Client: The target is a nuclear transport factor 2 family protein from Actinomycetota: MTPQEIAEKHINAVSAGDPVLMAADYADDAILIRGSDTYFGKTEIYGYFKSVPERLGTAEVEFTNVEIKGNTIVFDWRISNSSANASGQDHLVIANGLIVKQEVFLKESDF

The starting nanobody, numbered sequentially along its chain, is: DVQLVESGGGLVQPGGSLRLSCAASESIFSERFMAWYRQGPGEQRELVAVIAPSGTTYYADSVKGRFTISRDNAKNMVYLLMSNLRPEDTAVYYCNRGSGGPWGQGTQVTVSS

The predicted pose of the binder on its target:
């Protein structure tokens, strides 16, 4: 899959709130870093994604920008229907058609 | 569990270099993530660098371009090459096979003029 195809699939998986689909395109030894939280490997990343619907409650994630820079996907996002403010930017590195690294940069973190 | 022993710290001038080493026991080293963390005075321990079994690396923004993590699976060693060191890099450095403890003694790095 191309980085563009992975980006579209990942956005759809997040919107559906489906942790299996959210984790589907990660390499087995992918790394996800979110502030001080670290997730080493697909199993831990899947565990993180399972927590997302509970943490969102009734709020929804809005992707405000998607940019492809070679093998890197950059997502800008915000929580769009909550009184709490949360927003961030994710950088996803693609290798061999899979996500191998993701950094979550929180701009506002009520989330 | 595996014992991890850090070494190679010391006193260095700003702009200098150090190479930290982490020796691990022989069990299942090649299948593990390995990471360097550091803790400065009065600060919480922070992730500095990670190397996956595949060789995929991550670096904290504060050290990107200056630090290099590597591993030698035949020797069960992980290294952190630190260059262009700054006073804010002063910390005790720890290696670990993931997040959490237990932590070893670490190795002190002090950067001062």
């Amino acid at each position: 899959m191309t980085p563009q195809e992975i980006a579209e699939k990942h956005i759809n998986a997040v919107s559906a709130g489906d942790p299996v689909l959210m984790a589907a395109d990660y390499a087995d030894d992918a790394i996800l870093i979110r502030g001080s939280d670290t997730y080493f490997g697909k199993t831990e990343i899947y565990g993180y994604f399972k927590s997302v619907p509970e943490r969102l409650g009734t709020a929804e994630v809005e992707f405000t920008n998607v940019e492809i820079k070679g093998n890197t996907i950059v997502f800008d996002w915000r929580i769009s229907n909550s009184s709490a403010n949360a927003s961030g930017q994710d950088h996803l590195v693609i290798a061999n058609g899979l996500i191998v690294k993701q950094e979550v940069f929180l701009k506002e973190s009520d989330f | 569990d595996v014992q991890l022993v850090e070494s190679g710290g010391g006193l260095v001038q700003p702009g200098g270099s150090l190479r930290l080493s982490c020796a691990a026991s022989e069990s299942i080293f090649s299948e593990r993530f390995m990471a360097w963390y550091r803790q400065g005075p009065g600060e919480q321990r922070e992730l500095v660098a990670v190397i996956a079994p595949s060789g995929t690396t991550y670096y904290a923004d504060s050290v990107k371009g200056r630090f290099t993590i590597s591993r030698d699976n035949a020797k069960n060693m992980v290294y952190l090459l630190m260059s262009n060191l700054r006073p804010e890099d002063t910390a005790v450095y720890y290696c670990n096979r993931g997040s959490g403890g237990p932590w070893g003694q670490g190795t002190q790095v002090t950067v001062s003029s």

Consultant: All structures and binding effects here are computational predictions, not measurements.

Client: Is the serine 54 to aspartate mutant going to bind worse?

Consultant: Yes, far worse, by prediction. Ser54 in CDR2 hydrogen-bonds to the target's Asp29. The mutant has no reliable placement, plausibly because the two carboxylates repel.

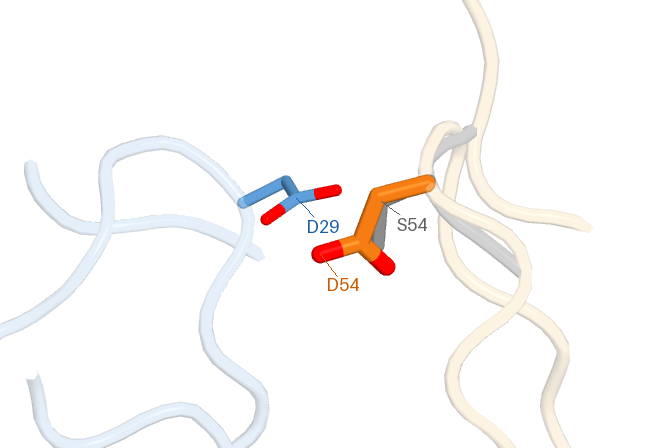
Serine 54 to aspartate, overlaid on the earlier pose by Asp29, with old side chain gray, new orange and target blue. Throughout, dashed lines are the polar contacts of just the one model drawn; some don't hold up in repeat predictions, and the text doesn't count them.

Client: Would threonine 56 to tyrosine disrupt binding?

Consultant: Yes, predicted binding suffers. Thr56 in CDR2 grazes the target's Ile31, Val100 and Lys101. Docking becomes uncertain with tyrosine, which may be too bulky.

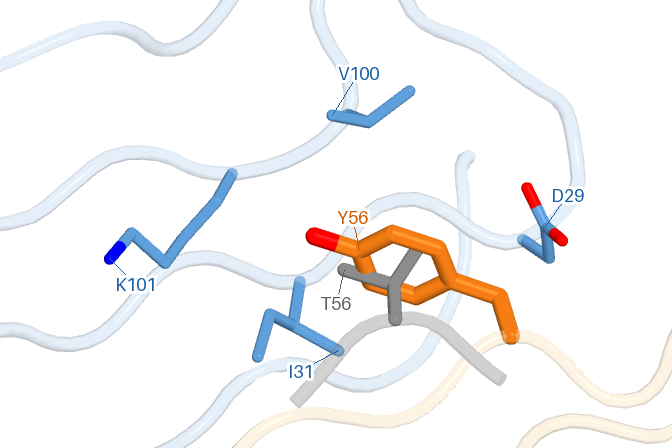
Threonine 56 to tyrosine, with target Asp29, Ile31, Val100 and Lys101.

Client: Valine 50 to arginine, threonine 57 to valine, tyrosine 58 to aspartate and serine 99 to aspartate: keep or toss?

Consultant: Toss; predicted binding worsens greatly, with no convincing pose. The incumbent's Val50 rests on target Ile31 and Phe40, and its Tyr58 on Ile33, Lys101 and Glu103. Charges may suit these partly greasy surfaces poorly, but no mutation is isolated.

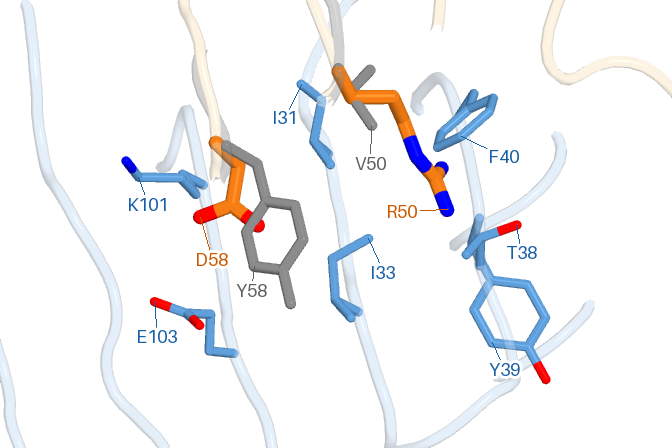
Tyrosine 58 to aspartate and valine 50 to arginine, overlaid on the earlier pose near target Ile31, Ile33 and Phe40.

Client: Does the tyrosine 58 to histidine mutant bind more tightly than the incumbent?

Consultant: Yes, it is predicted to, and it takes over. His58 in CDR2 leaves tyrosine's partners, packs against target Ile31 and hydrogen-bonds to Asp29's backbone. The smaller, polar ring may seat the binder better: its Ala35 gains target Phe40, and its Tyr37 and Leu47 gain Thr38, though its Phe33 loses Ile31.

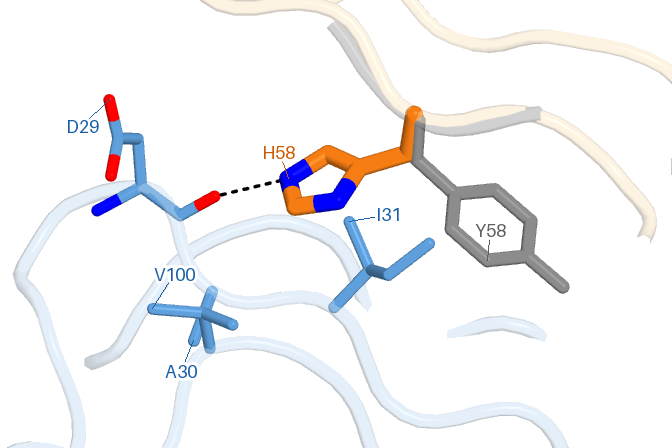
Tyrosine 58 to histidine, the old binder overlaid on the new pose, near target Asp29 and Ile31.

Client: Does phenylalanine 33 to tyrosine weaken the interaction?

Consultant: Yes, greatly, in the model. Phe33 in CDR1 lies against target Asp29, Phe40 and Gly41. Tyrosine retains the last two and hydrogen-bonds to Asp29, so the contacts don't explain the loss.

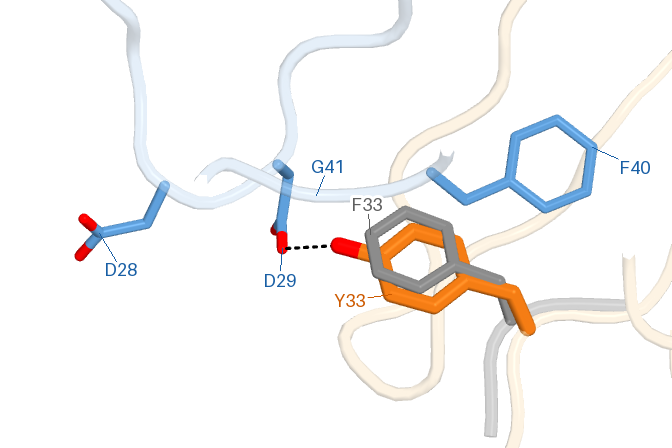
Phenylalanine 33 to tyrosine, with target Asp29, Phe40 and Gly41.

Client: Does the serine 99 to lysine mutant bind less or more avidly?

Consultant: About equally, by prediction, so Ser99 stays. This CDR3 residue skims target Thr38; lysine also reaches Tyr39 and Glu44, but only faintly.

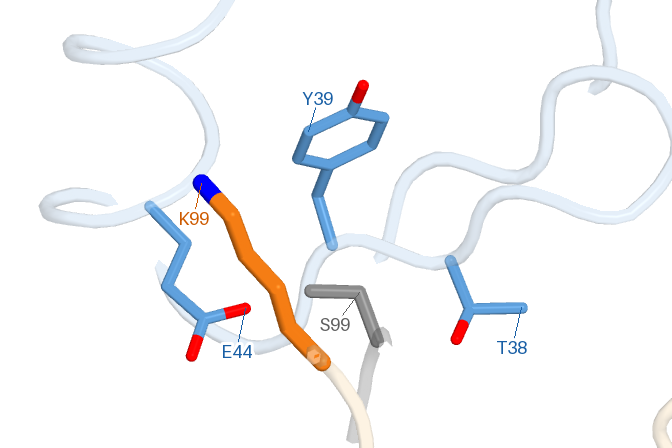
Serine 99 to lysine, with target Thr38, Tyr39 and Glu44.

Client: Will serine 54 to phenylalanine bind worse?

Consultant: Yes, worse, as modelled. Phenylalanine lacks the hydroxyl for bonding to target Asp29 and finds no lasting contact instead.

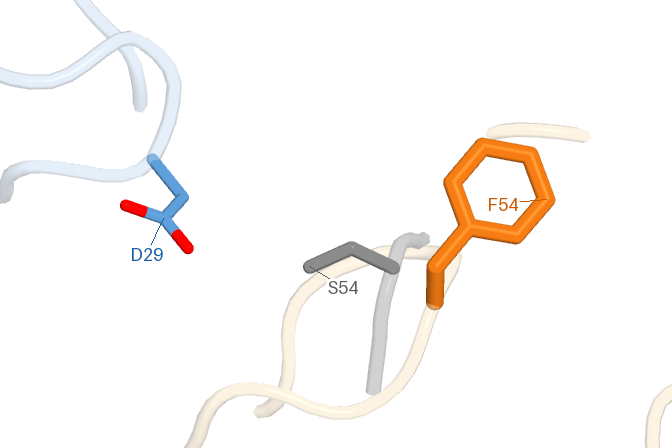
Serine 54 to phenylalanine, with target Asp29.

Client: Would arginine 97 to aspartate disrupt binding?

Consultant: Yes, predicted binding is badly disrupted, leaving no dependable pose. Arg97 in CDR3 only brushes target Phe40, so its role may be indirect.

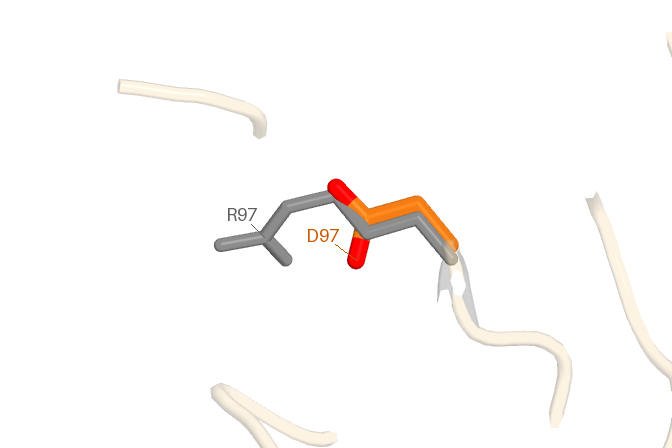
Arginine 97 to aspartate, overlaid on the earlier pose, with no target residue close enough to draw.

Client: Tyrosine 59 to methionine: keep or toss?

Consultant: Keep; predicted binding improves, making this the incumbent. Tyr59's backbone hydrogen-bonds to target Lys101, whereas Met59 has no stable contact. The benefit may come from a shifted CDR2 and pose: binder Phe33 regains Ile31, Pro53 meets Asp29, and Ser54 adds a backbone bond to Asp29. Binder Ala35, Tyr37 and Leu47 each lose a contact.

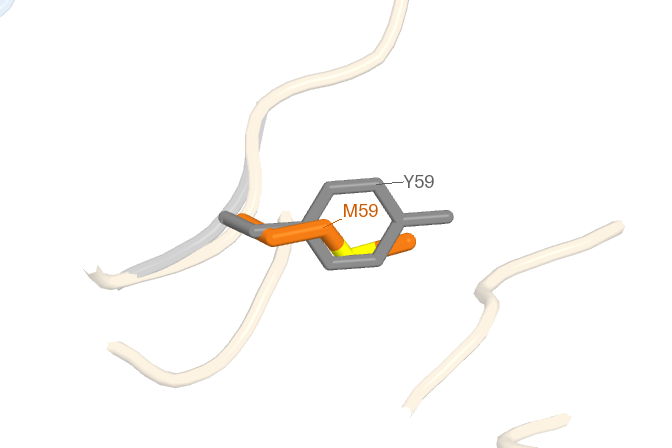
Tyrosine 59 to methionine, the old binder overlaid on the new pose, with no target residue close enough to draw.

Client: With phenylalanine 33 to arginine, valine 50 to phenylalanine, serine 54 to arginine and glycine 98 to glutamine, is binding tighter?

Consultant: No; predicted binding is far weaker and the placement uncertain. Phe33 and Val50, which cover target Ile31 and Phe40, go along with Ser54, so blame cannot be assigned.

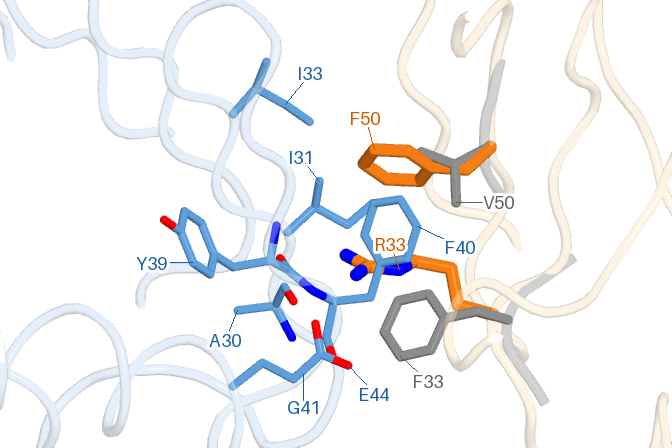
Phenylalanine 33 to arginine and valine 50 to phenylalanine, overlaid on the earlier pose near target Ile31 and Phe40.

Client: Does alanine 52 to phenylalanine weaken the interaction?

Consultant: Yes, sharply, by prediction, with no trustworthy pose. Ala52 in CDR2 sits against target Asp29, and its present neighbours may leave no room for a ring.

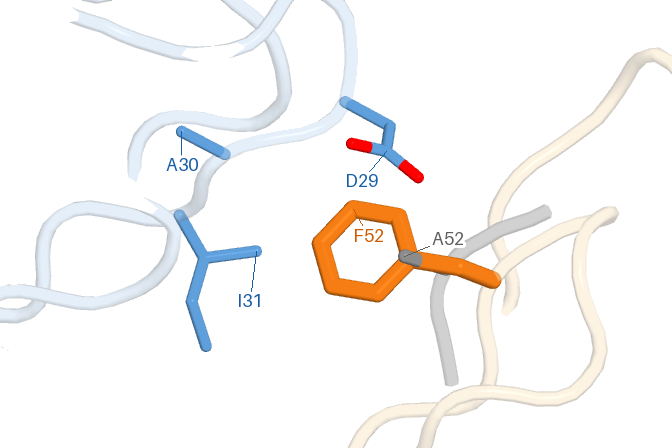
Alanine 52 to phenylalanine, with target Asp29, Ala30 and Ile31.

Client: Valine 50 to tyrosine, serine 54 to tyrosine, threonine 57 to isoleucine and glycine 98 to arginine: less avid or more?

Consultant: Far less, as computed, and docking is unresolved. All four add bulk, possibly crowding target Phe40 and Asp29, but their effects cannot be separated.

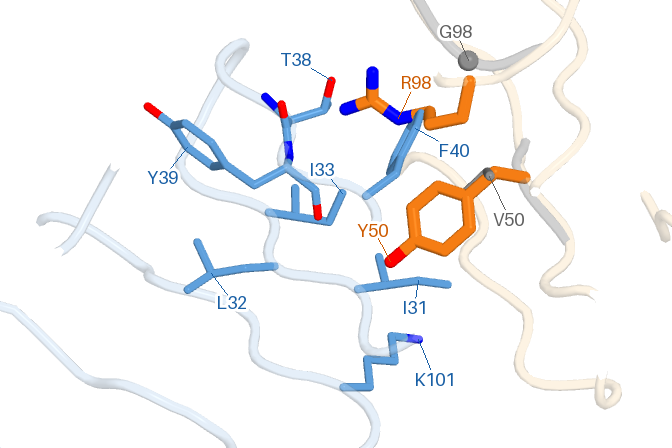
Valine 50 to tyrosine and glycine 98 to arginine, overlaid on the earlier pose near target Ile31, Thr38 and Phe40.

Client: Now that Met59 is present, will serine 54 to phenylalanine bind worse?

Consultant: Yes, far worse, in the prediction. Both side-chain and backbone hydrogen bonds to target Asp29 vanish, as does binder Lys64's salt bridge with target Glu103.

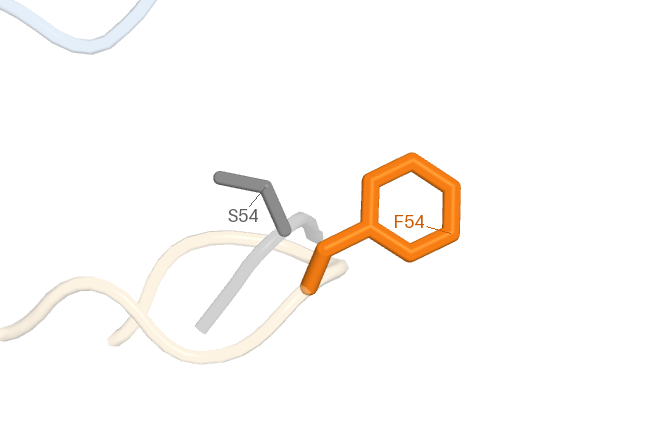
Serine 54 to phenylalanine, the old binder overlaid on the new pose, with no target residue close enough to draw.

Client: Would threonine 56 to lysine disrupt binding?

Consultant: Yes, severely, as modelled. Thr56 now packs against target Ile31. Lysine forms a salt bridge with Asp29, but the pose shifts: binder Ala52 and Pro53 lose Asp29, and Phe33 loses Ile31. Gains at binder Ala35, Tyr37 and Leu47 apparently don't compensate.

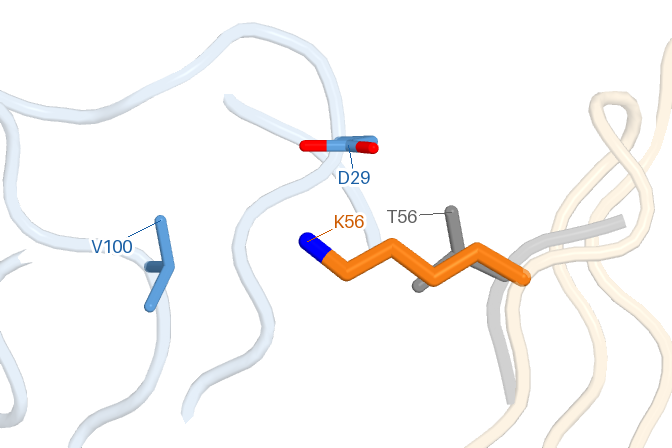
Threonine 56 to lysine, the old binder overlaid on the new pose, near target Asp29 and Val100.

Client: Serine 99 to threonine: keep or toss?

Consultant: Either; predicted binding is about the same, and serine stays. Neither residue holds a contact in this pose.

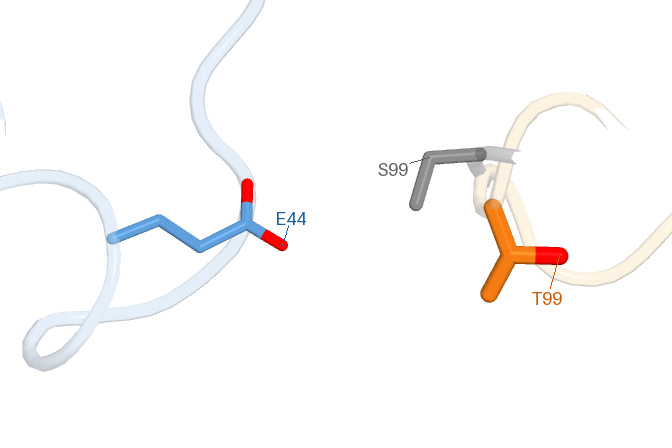
Serine 99 to threonine, with target Glu44.

Client: Does combining isoleucine 28 to asparagine, phenylalanine 33 to histidine, alanine 52 to phenylalanine and glycine 100 to asparagine tighten binding?

Consultant: Yes, by prediction, giving a new incumbent. Phe52 takes over Phe33's patch of target Asp29, Ile31, Phe40 and Gly41, while His33 keeps only Phe40. Asn28 makes no lasting contact, and Asn100 grazes target Asp37. As the pose shifts, binder Ala35 and Tyr37 gain Phe40 and Tyr37 bonds to Thr38, though Ser54's backbone bond goes. Since Phe52 alone fares badly, His33 may make room for it, but no single mutation can be credited.

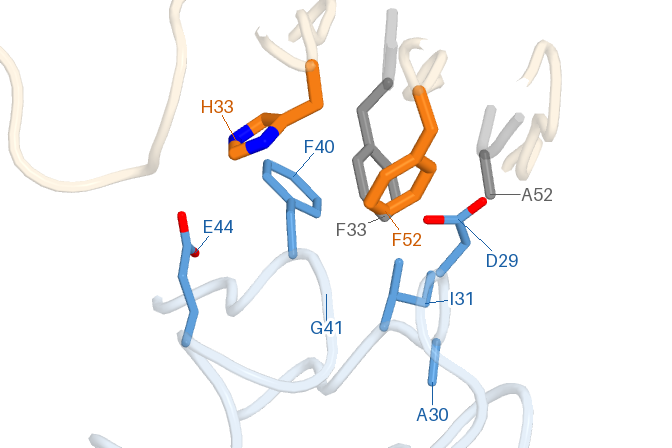
Phenylalanine 33 to histidine and alanine 52 to phenylalanine, with target Asp29, Ile31, Phe40 and Gly41.

Client: Do histidine 33 to serine, phenylalanine 52 to leucine, threonine 56 to valine and histidine 58 to tryptophan together weaken the interaction?

Consultant: Yes, greatly, as computed, and no firm pose emerges. Two rings on target Phe40 are removed, along with Thr56 and His58, both now hydrogen-bonded to Asp29. Any of these could matter.

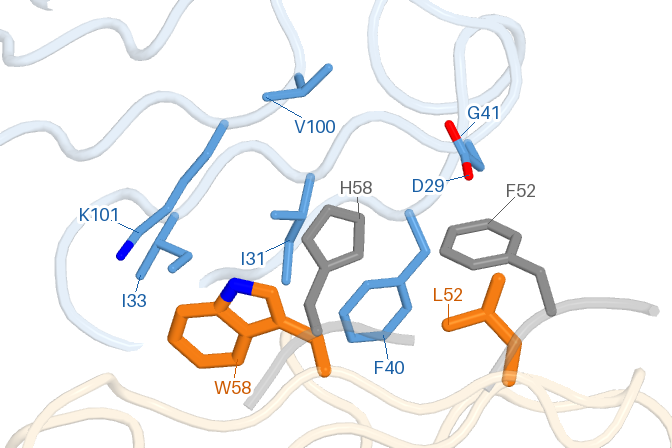
Histidine 58 to tryptophan and phenylalanine 52 to leucine, with target Asp29, Ile31 and Phe40.

Client: Does the glycine 98 to glutamate mutant bind less or more avidly?

Consultant: Less avidly, by prediction. Gly98 in CDR3 lightly touches target Thr38 and Phe40; glutamate holds neither. Binder Ser99 gains Thr38, but Tyr37 loses both and Leu47 loses Thr38, suggesting the added side chain unsettles this edge.

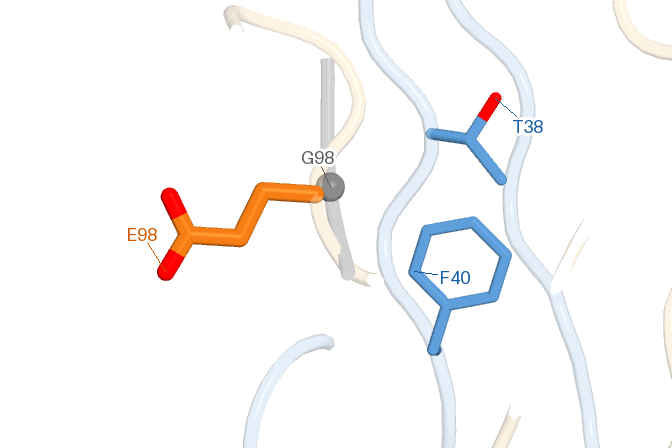
Glycine 98 to glutamate, with target Thr38 and Phe40.

Client: Is the arginine 97 to glutamine mutant going to bind worse?

Consultant: Yes, far worse, in the model. Arg97's slight touch on target Phe40 disappears, binder Tyr37 loses Thr38 and Phe40, and Leu47 loses Ile33. Neutral and acidic replacements both hurt, so arginine may support these framework contacts.

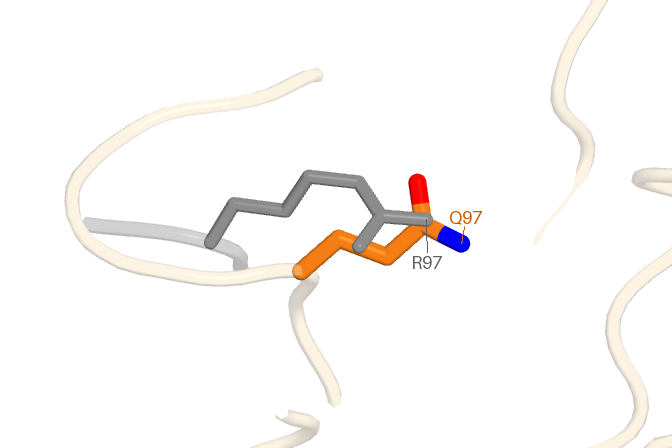
Arginine 97 to glutamine, with no target residue close enough to draw.

Client: Which design is best overall?

Consultant: The one carrying Asn28, His33, Phe52, His58, Met59 and Asn100. It has a confidently modelled interface and is predicted to bind far better than the start: DVQLVESGGGLVQPGGSLRLSCAASESNFSERHMAWYRQGPGEQRELVAVIFPSGTTHMADSVKGRFTISRDNAKNMVYLLMSNLRPEDTAVYYCNRGSNGPWGQGTQVTVSS

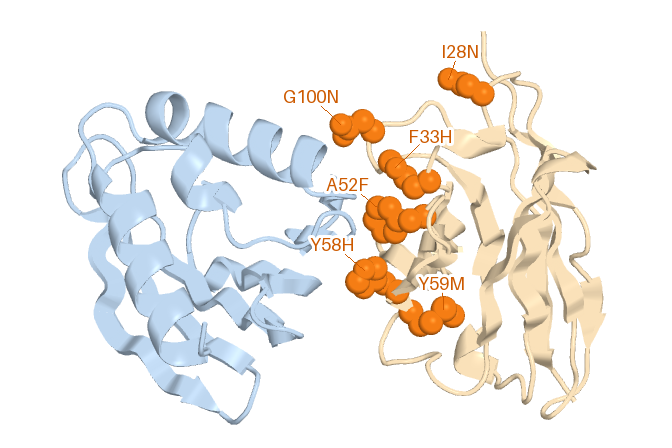
The final complex, target pale blue and binder pale orange, with side chains that differ from the start as orange spheres.

Client: What does this target want from a binder?

Consultant: The predictions favor covering its Phe40 with the binder's His33, Ala35, Tyr37, Leu47, Val50 and Phe52, that last ring also reaching Ile31. Its Asp29 suits modest, neutral hydrogen-bond donors: binder Ser54 and Thr56, with His58 bonding to the backbone. Its Thr38 takes hydrogen bonds from binder Tyr37 and Ser99, although position 99 tolerates lysine or threonine in earlier designs.

They also favor the binder's Met59, Arg97 and Gly98, despite little direct contact. They disfavor acid or a large ring at 54, tyrosine or lysine at 56, tyrosine at 33, and phenylalanines at both 33 and 52. An added hydrogen bond or salt bridge does not by itself mean better predicted binding.